Sequence changes in an antibody Fv against a Bacteroidales KOW domain-containing protein

The target is a KOW domain-containing protein from Bacteroidales.

Target sequence: MATAKFKTNDRVTIVSNSLQPQYKGKVGKIKKVYASFSDNDAEEREFFYRVEVDNTVLKGIACDSDLQPA

Starting Fv: VH: EVQLLESGGGVVQPGGSLRLSCAASGFTFRSSPMNWVRQAPGRGLEWVSAIYSSGGSTYYADSVKGRFTISRDNSKNTLYLQMNSLRAEDTAVYYCAKETVVTSGDTYLSYYSYWGQGTLVTVSS VL: DIVMTQSPLSLPVTPGEPASISCRSSQSLDDDDGIAQLDWYLQKPGQSPQLLIYLLYRLASGVPDRFSGSGSGTDFTLKISRVEAEDVGVYYCMQTVEGRPTFGQGTRLEIK

Folding the sequences together gives this model.
Amino acid sequence: MATAKFKTNDRVTIVSNSLQPQYKGKVGKIKKVYASFSDNDAEEREFFYRVEVDNTVLKGIACDSDLQPA
Amino acid sequence: EVQLLESGGGVVQPGGSLRLSCAASGFTFRSSPMNWVRQAPGRGLEWVSAIYSSGGSTYYADSVKGRFTISRDNSKNTLYLQMNSLRAEDTAVYYCAKETVVTSGDTYLSYYSYWGQGTLVTVSS
Amino acid sequence: DIVMTQSPLSLPVTPGEPASISCRSSQSLDDDDGIAQLDWYLQKPGQSPQLLIYLLYRLASGVPDRFSGSGSGTDFTLKISRVEAEDVGVYYCMQTVEGRPTFGQGTRLEIK
Repeated sequence: MATAKFKTNDRVTIVSNSLQPQYKGKVGKIKKVYASFSDNDAEEREFFYRVEVDNTVLKGIACDSDLQPA
Repeated sequence: EVQLLESGGGVVQPGGSLRLSCAASGFTFRSSPMNWVRQAPGRGLEWVSAIYSSGGSTYYADSVKGRFTISRDNSKNTLYLQMNSLRAEDTAVYYCAKETVVTSGDTYLSYYSYWGQGTLVTVSS
Repeated sequence: DIVMTQSPLSLPVTPGEPASISCRSSQSLDDDDGIAQLDWYLQKPGQSPQLLIYLLYRLASGVPDRFSGSGSGTDFTLKISRVEAEDVGVYYCMQTVEGRPTFGQGTRLEIK
């Protein structure tokens, strides 16, 4: 069973954020993890995250490629 | 590869019935909510009906409630729409759409990730 | 039901120029987490609709980065930084907030 790359309270660096580009390069914290569901090979499971930077929760939800470990 | 193929459209008189089918492949059908969306000729998109993955919860647009019945057969990977008491205003291309759901706790987010090619229903006297 | 209003309904564009399509909702599309539940679909001539942008701004697979989505609350925008011939078609916004999806009327994008 695939698991999320990040979990709540993990620290991450924001690699991209097209909705709020000012946060690119900032370090944030995972606030909430979202998952899509599939149990076969045709639809891969995806994970998304709410990220907080300096007590501000960023808009939208990030995908794995938007983030990297801090 | 996700594929959705609608069938069962045709020409029918007002008051008639048709049953549409949507054959699905390339994903776990039983886990996906499924939807019908229609498009009258030269017009925009209109949501018609949804059925959740368990098959127990069904939802309908007011314009079709009581006349249309959505169902699914998870053993055959097939979605259905039984259309009764058809009216001229039901004339449209009917699309089958796969819903992708993203959840966390009580949060439910969704979008139509794949659409079929559509099947034309013409209701004319 | 939530009413979705698009403007313009017809959008002739010279290739290489930007395009902008507005979508307005009769009530907020933000969920409890503040995530706008607004999607964009493109129907190219003779084809079925295809997902273009989901959850306000996320590009569907294979969609080039000249497309972008933005907005909040009740006001949303789809932008194309440089229109290409393959962008011709009808663009629909859609909301899913109340489990009864509704679409905008569509915006027909055409090359002048």

All structures and binding outcomes here are predictions, with no affinity measurements behind them. Each chain is numbered sequentially; H: and L: mark the binder's heavy and light chains, and target residues have no prefix.

The first mutant is L:D33->R + L:Y57->D. In CDR-L1, L:D33 forms a salt bridge with K32 and hydrogen bonds with Y34 and R50. In CDR-L2, L:Y57 rests against L19 and hydrogen-bonds to the I61 backbone. The predicted outcome is a loss of binding, so the starting design remains the parent sequence. No reliable pose emerges, but arginine would plausibly be repelled by K32 and R50, and aspartate cannot replace an aromatic surface.

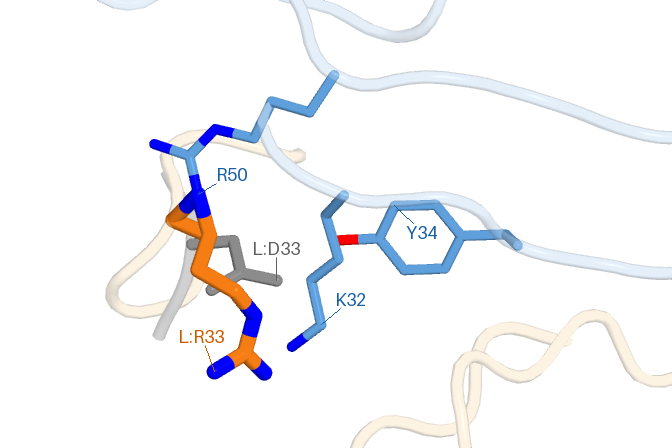
L:D33->R is shown with K32, Y34 and R50, with the old side chain gray, the new one orange and target residues blue. These views use one predicted model apiece and draw its polar contacts as dashes; the discussion ignores those that don't recur across predictions.

Next is H:R30->S + L:I35->V + L:L56->A. H:R30 grazes D39, L:I35 lies against Y34, R50 and I61, and L:L56 meets L19. With these changes modelled, the binder appears to underperform the parent sequence. Its placement is uncertain, though shortening two hydrophobic side chains may leave gaps at the interface.

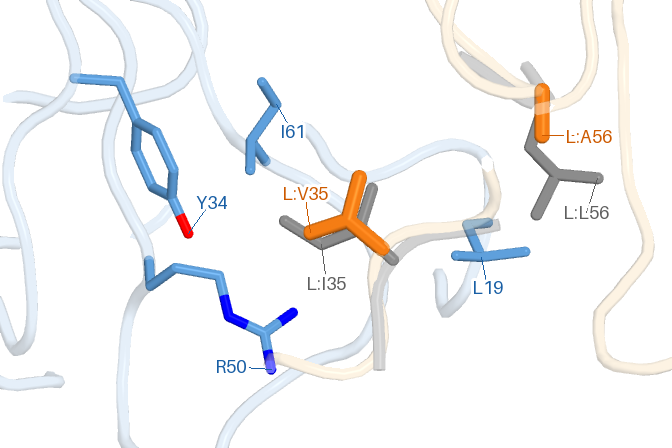
L:I35->V and L:L56->A are shown with L19, Y34, R50 and I61.

H:R30->K + H:V102->Q alters the same marginal D39 contact and a CDR-H3 valine nestled among Y34, S36 and F48. The target is expected to find this mutant a looser partner. The complex is not modelled with confidence. Lysine keeps the positive charge, so a polar amide in a largely aromatic site is the likelier problem.

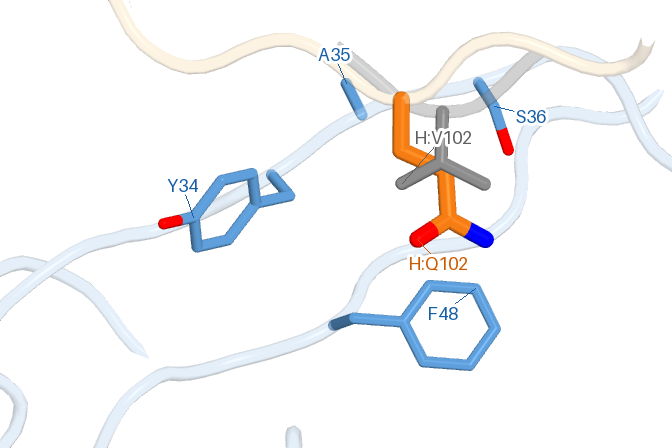
H:V102->Q is shown with Y34, A35, S36 and F48.

In H:T103->Q + H:T107->D + H:L109->V + L:Y54->V, the first position pairs backbone to backbone with A35. H:T107 hydrogen-bonds to K32 and, like H:L109, leans on Y34, while the framework residue L:Y54 contacts F48. This form is predicted to perform worse than the parent sequence. No dependable pose is available, but reduced packing around both target rings could contribute.

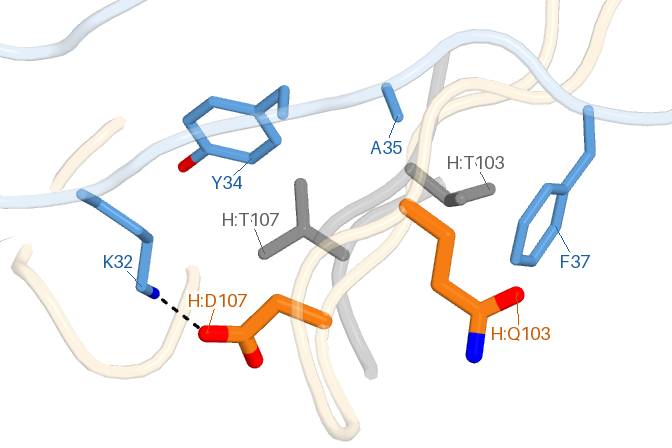
H:T103->Q and H:T107->D are shown with K32, Y34, A35 and F37.

H:Y111->H + L:L56->I + L:R58->M replaces a tyrosine that skims E46, the leucine beside L19, and an arginine with several roles. L:R58 lies against F48 and C63, hydrogen-bonds to the I61 backbone and forms a salt bridge with D66. The computed outcome is a loss of binding, with the pose unresolved. Methionine could preserve some packing, but it cannot reproduce arginine's polar bonds.

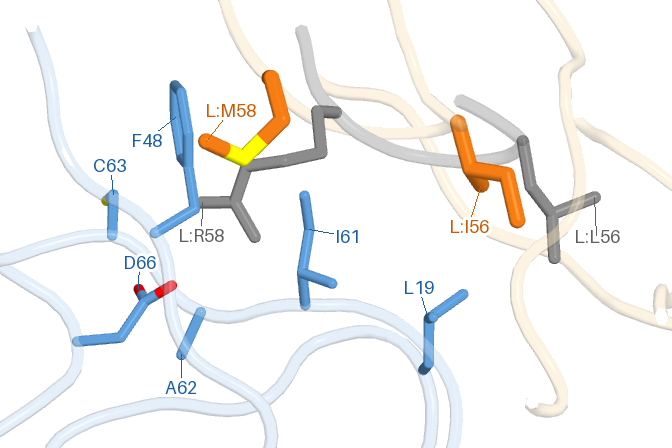
L:R58->M and L:L56->I are shown with L19, F48, I61, A62, C63 and D66.

H:S32->K + H:V102->D + L:Y57->S changes a serine with no stable contact, the valine by Y34 and F48, and the tyrosine by L19. The binder is predicted to underperform the parent sequence. No clear binding mode appears. Burying a carboxylate against aromatic rings is probably costly, as is losing the tyrosine ring.

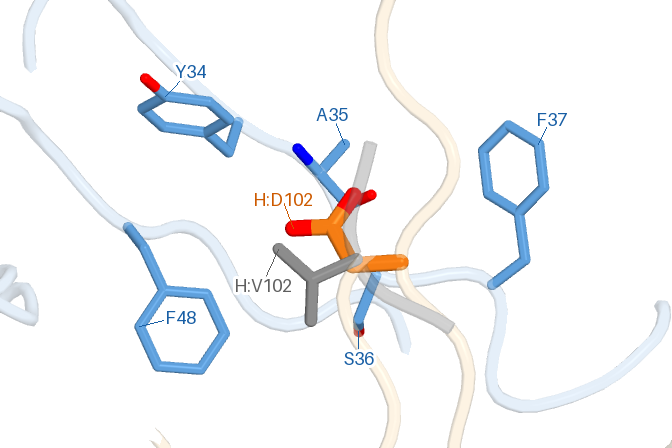
H:V102->D is shown with Y34, A35, S36, F37 and F48.

H:T107->V + H:Y111->S + L:I35->V + L:L56->I involves two residues touching Y34 (H:T107 and L:I35) and those beside E46 and L19. The target should find this mutant a looser partner, according to the prediction. The new contacts are uncertain, but valine lacks the hydroxyl that H:T107 offers K32 and fills less space than L:I35.

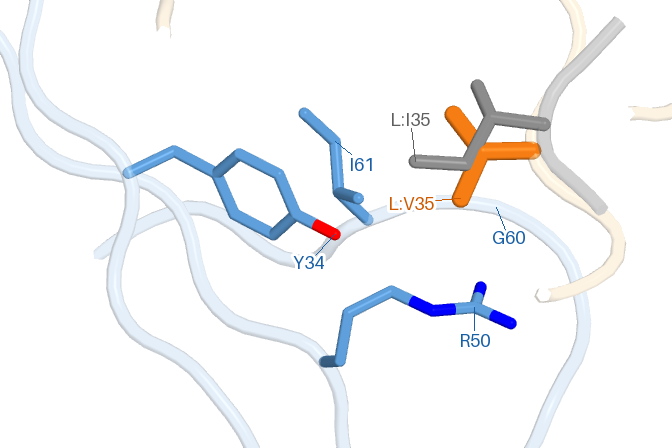
L:I35->V is shown with Y34, R50, G60 and I61.

H:T28->F + H:T100->L + H:S104->T + L:Y54->L replaces threonines hydrogen-bonded to D39 and E43, respectively, and the tyrosine against F48. H:S104 fits against K32 and Y34 and hydrogen-bonds to the V33 backbone. This form is computed to perform worse than the parent sequence. Without a trustworthy pose, one possible explanation is that nonpolar side chains deprive two carboxylates of their partners.

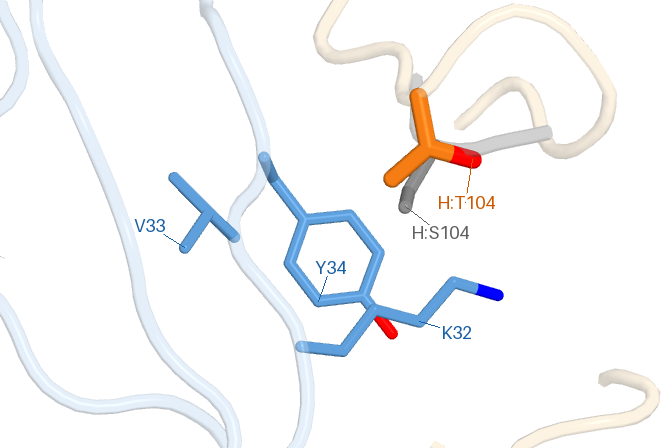
H:S104->T is shown with K32, V33 and Y34.

H:S104->Y + L:D33->E + L:L56->I changes two neighbors of K32 and Y34, along with the L19 contact. The predicted outcome is a loss of binding, and the geometry is again uncertain. Tyrosine may be too bulky for the serine's space, while glutamate keeps the charge but may reach too far.

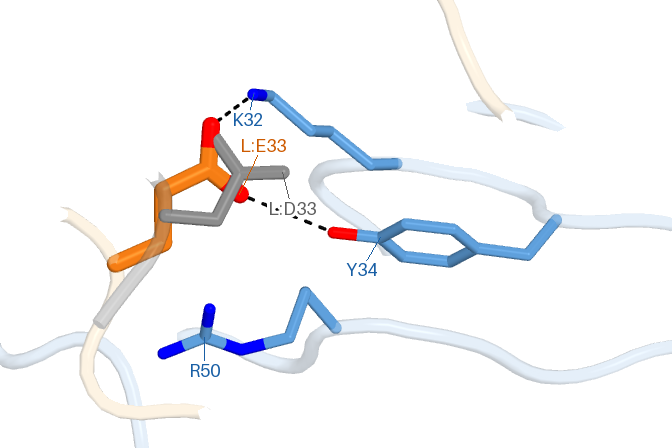
L:D33->E is shown with K32, Y34 and R50.

In H:S31->N + H:T100->Y + H:V102->L + L:D31->N, H:S31 originally brushes D39, H:T100 hydrogen-bonds to E43, H:V102 contacts Y34, S36 and F48, and L:D31 has no stable partner. The modelled binder appears to outbind the parent sequence and replaces it. H:Y100 rests on S36 and hydrogen-bonds to E46, H:L102 contacts S36 and F48, and H:N31 lightly touches F37, S38 and D39. L:N31 remains unengaged, and the salt bridge from H:K98 to E43 disappears. Leucine may suit the hydrophobic site better than glutamine or aspartate, although no change is tested alone.

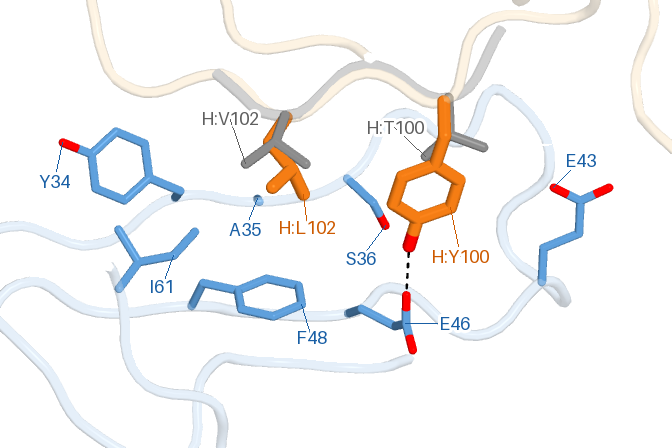
H:V102->L and H:T100->Y are shown with Y34, A35, S36, E43, E46, F48 and I61.

H:T28->S + L:I35->H changes a threonine that now only grazes D39 and the isoleucine against Y34, R50 and I61. The target is expected to find this mutant a looser partner than the new parent sequence. H:S28 contacts D39, while L:H35 keeps I61 and hydrogen-bonds to the K59 backbone but loses Y34 and R50. The new bond probably does not repay the lost packing.

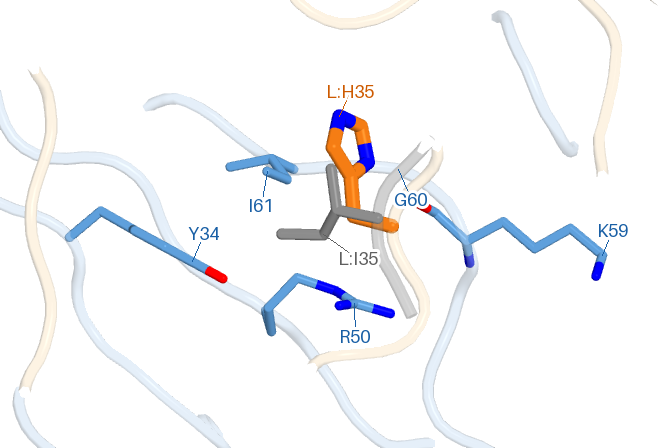
L:I35->H is shown with Y34, R50, K59, G60 and I61.

H:R30->S + H:Y100->T + H:Y111->F + L:R58->K changes two currently unengaged residues, H:R30 and H:Y111. It also removes the tyrosine contacting S36 and E46 and the arginine spanning F48, I61, C63 and D66. This form is predicted to perform far worse than the parent sequence. None of the three new heavy-chain residues holds a contact, and L:K58 keeps only the D66 salt bridge. H:V101 loses its packing with F37, although H:N31 gains contact with F37 and L:Y54 with F48. Charge alone seems insufficient at L:58, where arginine's flat guanidinium group can both pack and donate hydrogen bonds.

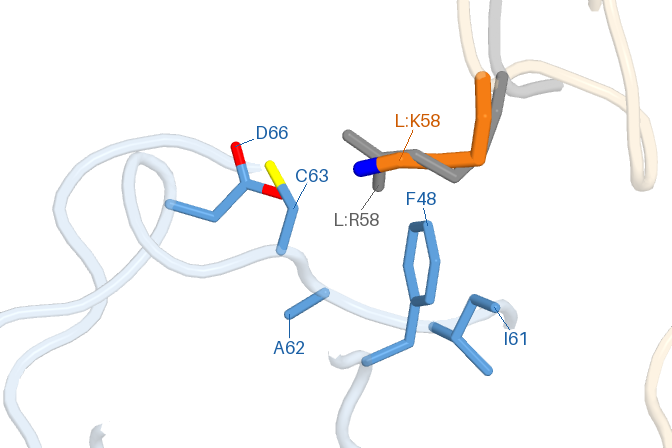
L:R58->K is shown with F48, I61, A62, C63 and D66.

H:G56->S + H:Y100->T + H:V101->T combines an unengaged CDR-H2 position with the same tyrosine reversion and a valine that has both packing and a backbone hydrogen bond with F37. The computed outcome is a gain in binding, and this becomes the parent sequence. H:S56 and H:T100 hold no stable contacts, and H:T101 only skims A35, S36 and F37. However, H:N31 picks up F37 and H:L102 picks up Y34. The benefit may be indirect, and tyrosine at H:100 is evidently dispensable.

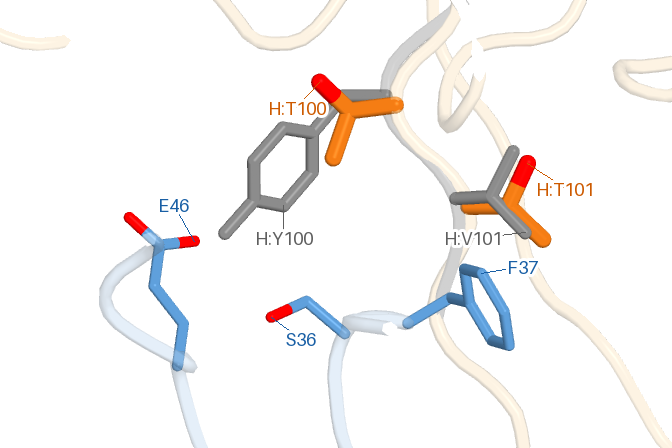
H:V101->T and H:Y100->T are shown with S36, F37 and E46.

H:T103->S + H:Y111->F changes a threonine with two hydrogen bonds to the A35 backbone and a tyrosine marginally touching E46. The binder is predicted to outbind the parent sequence, and both changes are kept. H:S103 retains only the backbone-to-backbone bond, H:F111 has no stable contact, and H:R30 gains packing against D39. These contacts do not clearly explain the gain. With H:Y100->T and H:Y111->F both tolerated, the earlier large loss more likely reflects L:R58->K or H:R30->S.

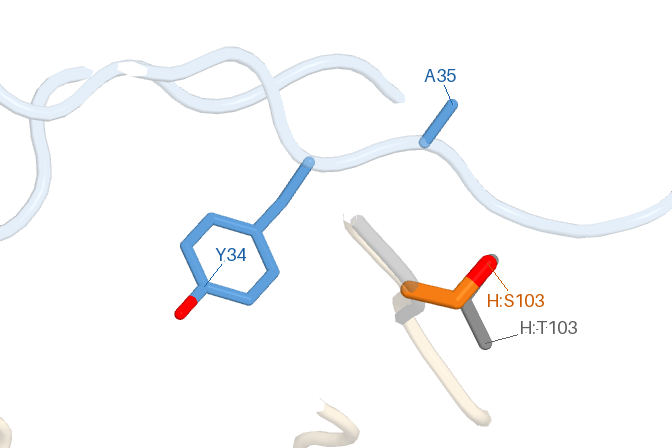
H:T103->S is shown with Y34 and A35.

H:S103->T + L:R58->N restores threonine opposite A35 and replaces the arginine contacting F48, I61, C63 and D66. The target is expected to find this mutant a looser partner, and the parent sequence stands. H:T103 keeps the backbone bond, but L:N58 merely brushes G60 and I61. The binder shifts: L:Y57 gains K59, while H:T28 loses its bond to E43 and H:R30 loses its packing and salt bridge with D39. Asparagine, short and neutral, probably cannot anchor CDR-L2 as arginine does.

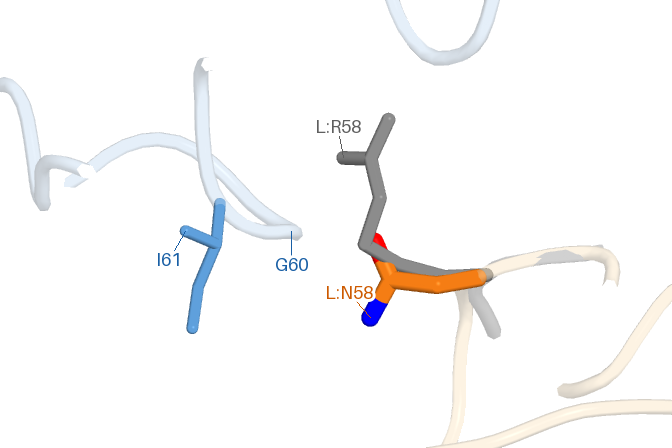
L:R58->N is shown with G60 and I61, with the old binder superimposed on the new pose.

The best design overall carries H:S31->N + H:G56->S + H:V101->T + H:V102->L + H:T103->S + H:Y111->F + L:D31->N. It is predicted to bind far better than the starting Fv, with moderate confidence in the modelled interface.

Its sequence is: VH: EVQLLESGGGVVQPGGSLRLSCAASGFTFRNSPMNWVRQAPGRGLEWVSAIYSSGSSTYYADSVKGRFTISRDNSKNTLYLQMNSLRAEDTAVYYCAKETTLSSGDTYLSFYSYWGQGTLVTVSS VL: DIVMTQSPLSLPVTPGEPASISCRSSQSLDNDDGIAQLDWYLQKPGQSPQLLIYLLYRLASGVPDRFSGSGSGTDFTLKISRVEAEDVGVYYCMQTVEGRPTFGQGTRLEIK

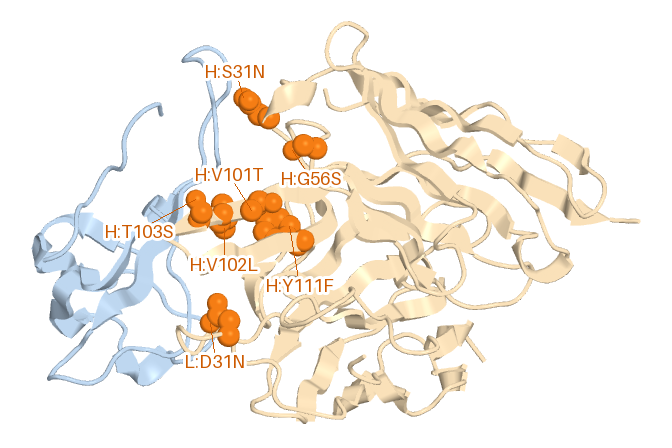
The final complex is shown with the target pale blue, the binder pale orange and side chains differing from the start as orange spheres.

The predictions favor hydrophobic cover for Y34 and F48. H:L102 reaches both, supported by H:T107, H:L109 and L:I35 at Y34 and by L:Y54 at F48, while L:L56 and L:Y57 cover L19. Small residues at H:103 and H:104 suit hydrogen bonding to the A35 and V33 backbones. The target's charges favor aspartate at L:33 for K32 and R50, and arginine at L:58 for D66 and its packing and backbone partners. In CDR-H1, H:R30 pairs with D39, and the polar H:T28 and H:N31 bond to E43.

Because every mutant combines changes, the individual preferences remain inferences. The predictions argue against polar or charged residues at H:102, bulk at H:104, and shrinking the hydrophobic contacts. They also discourage replacing L:D33, L:I35 or L:R58, even conservatively.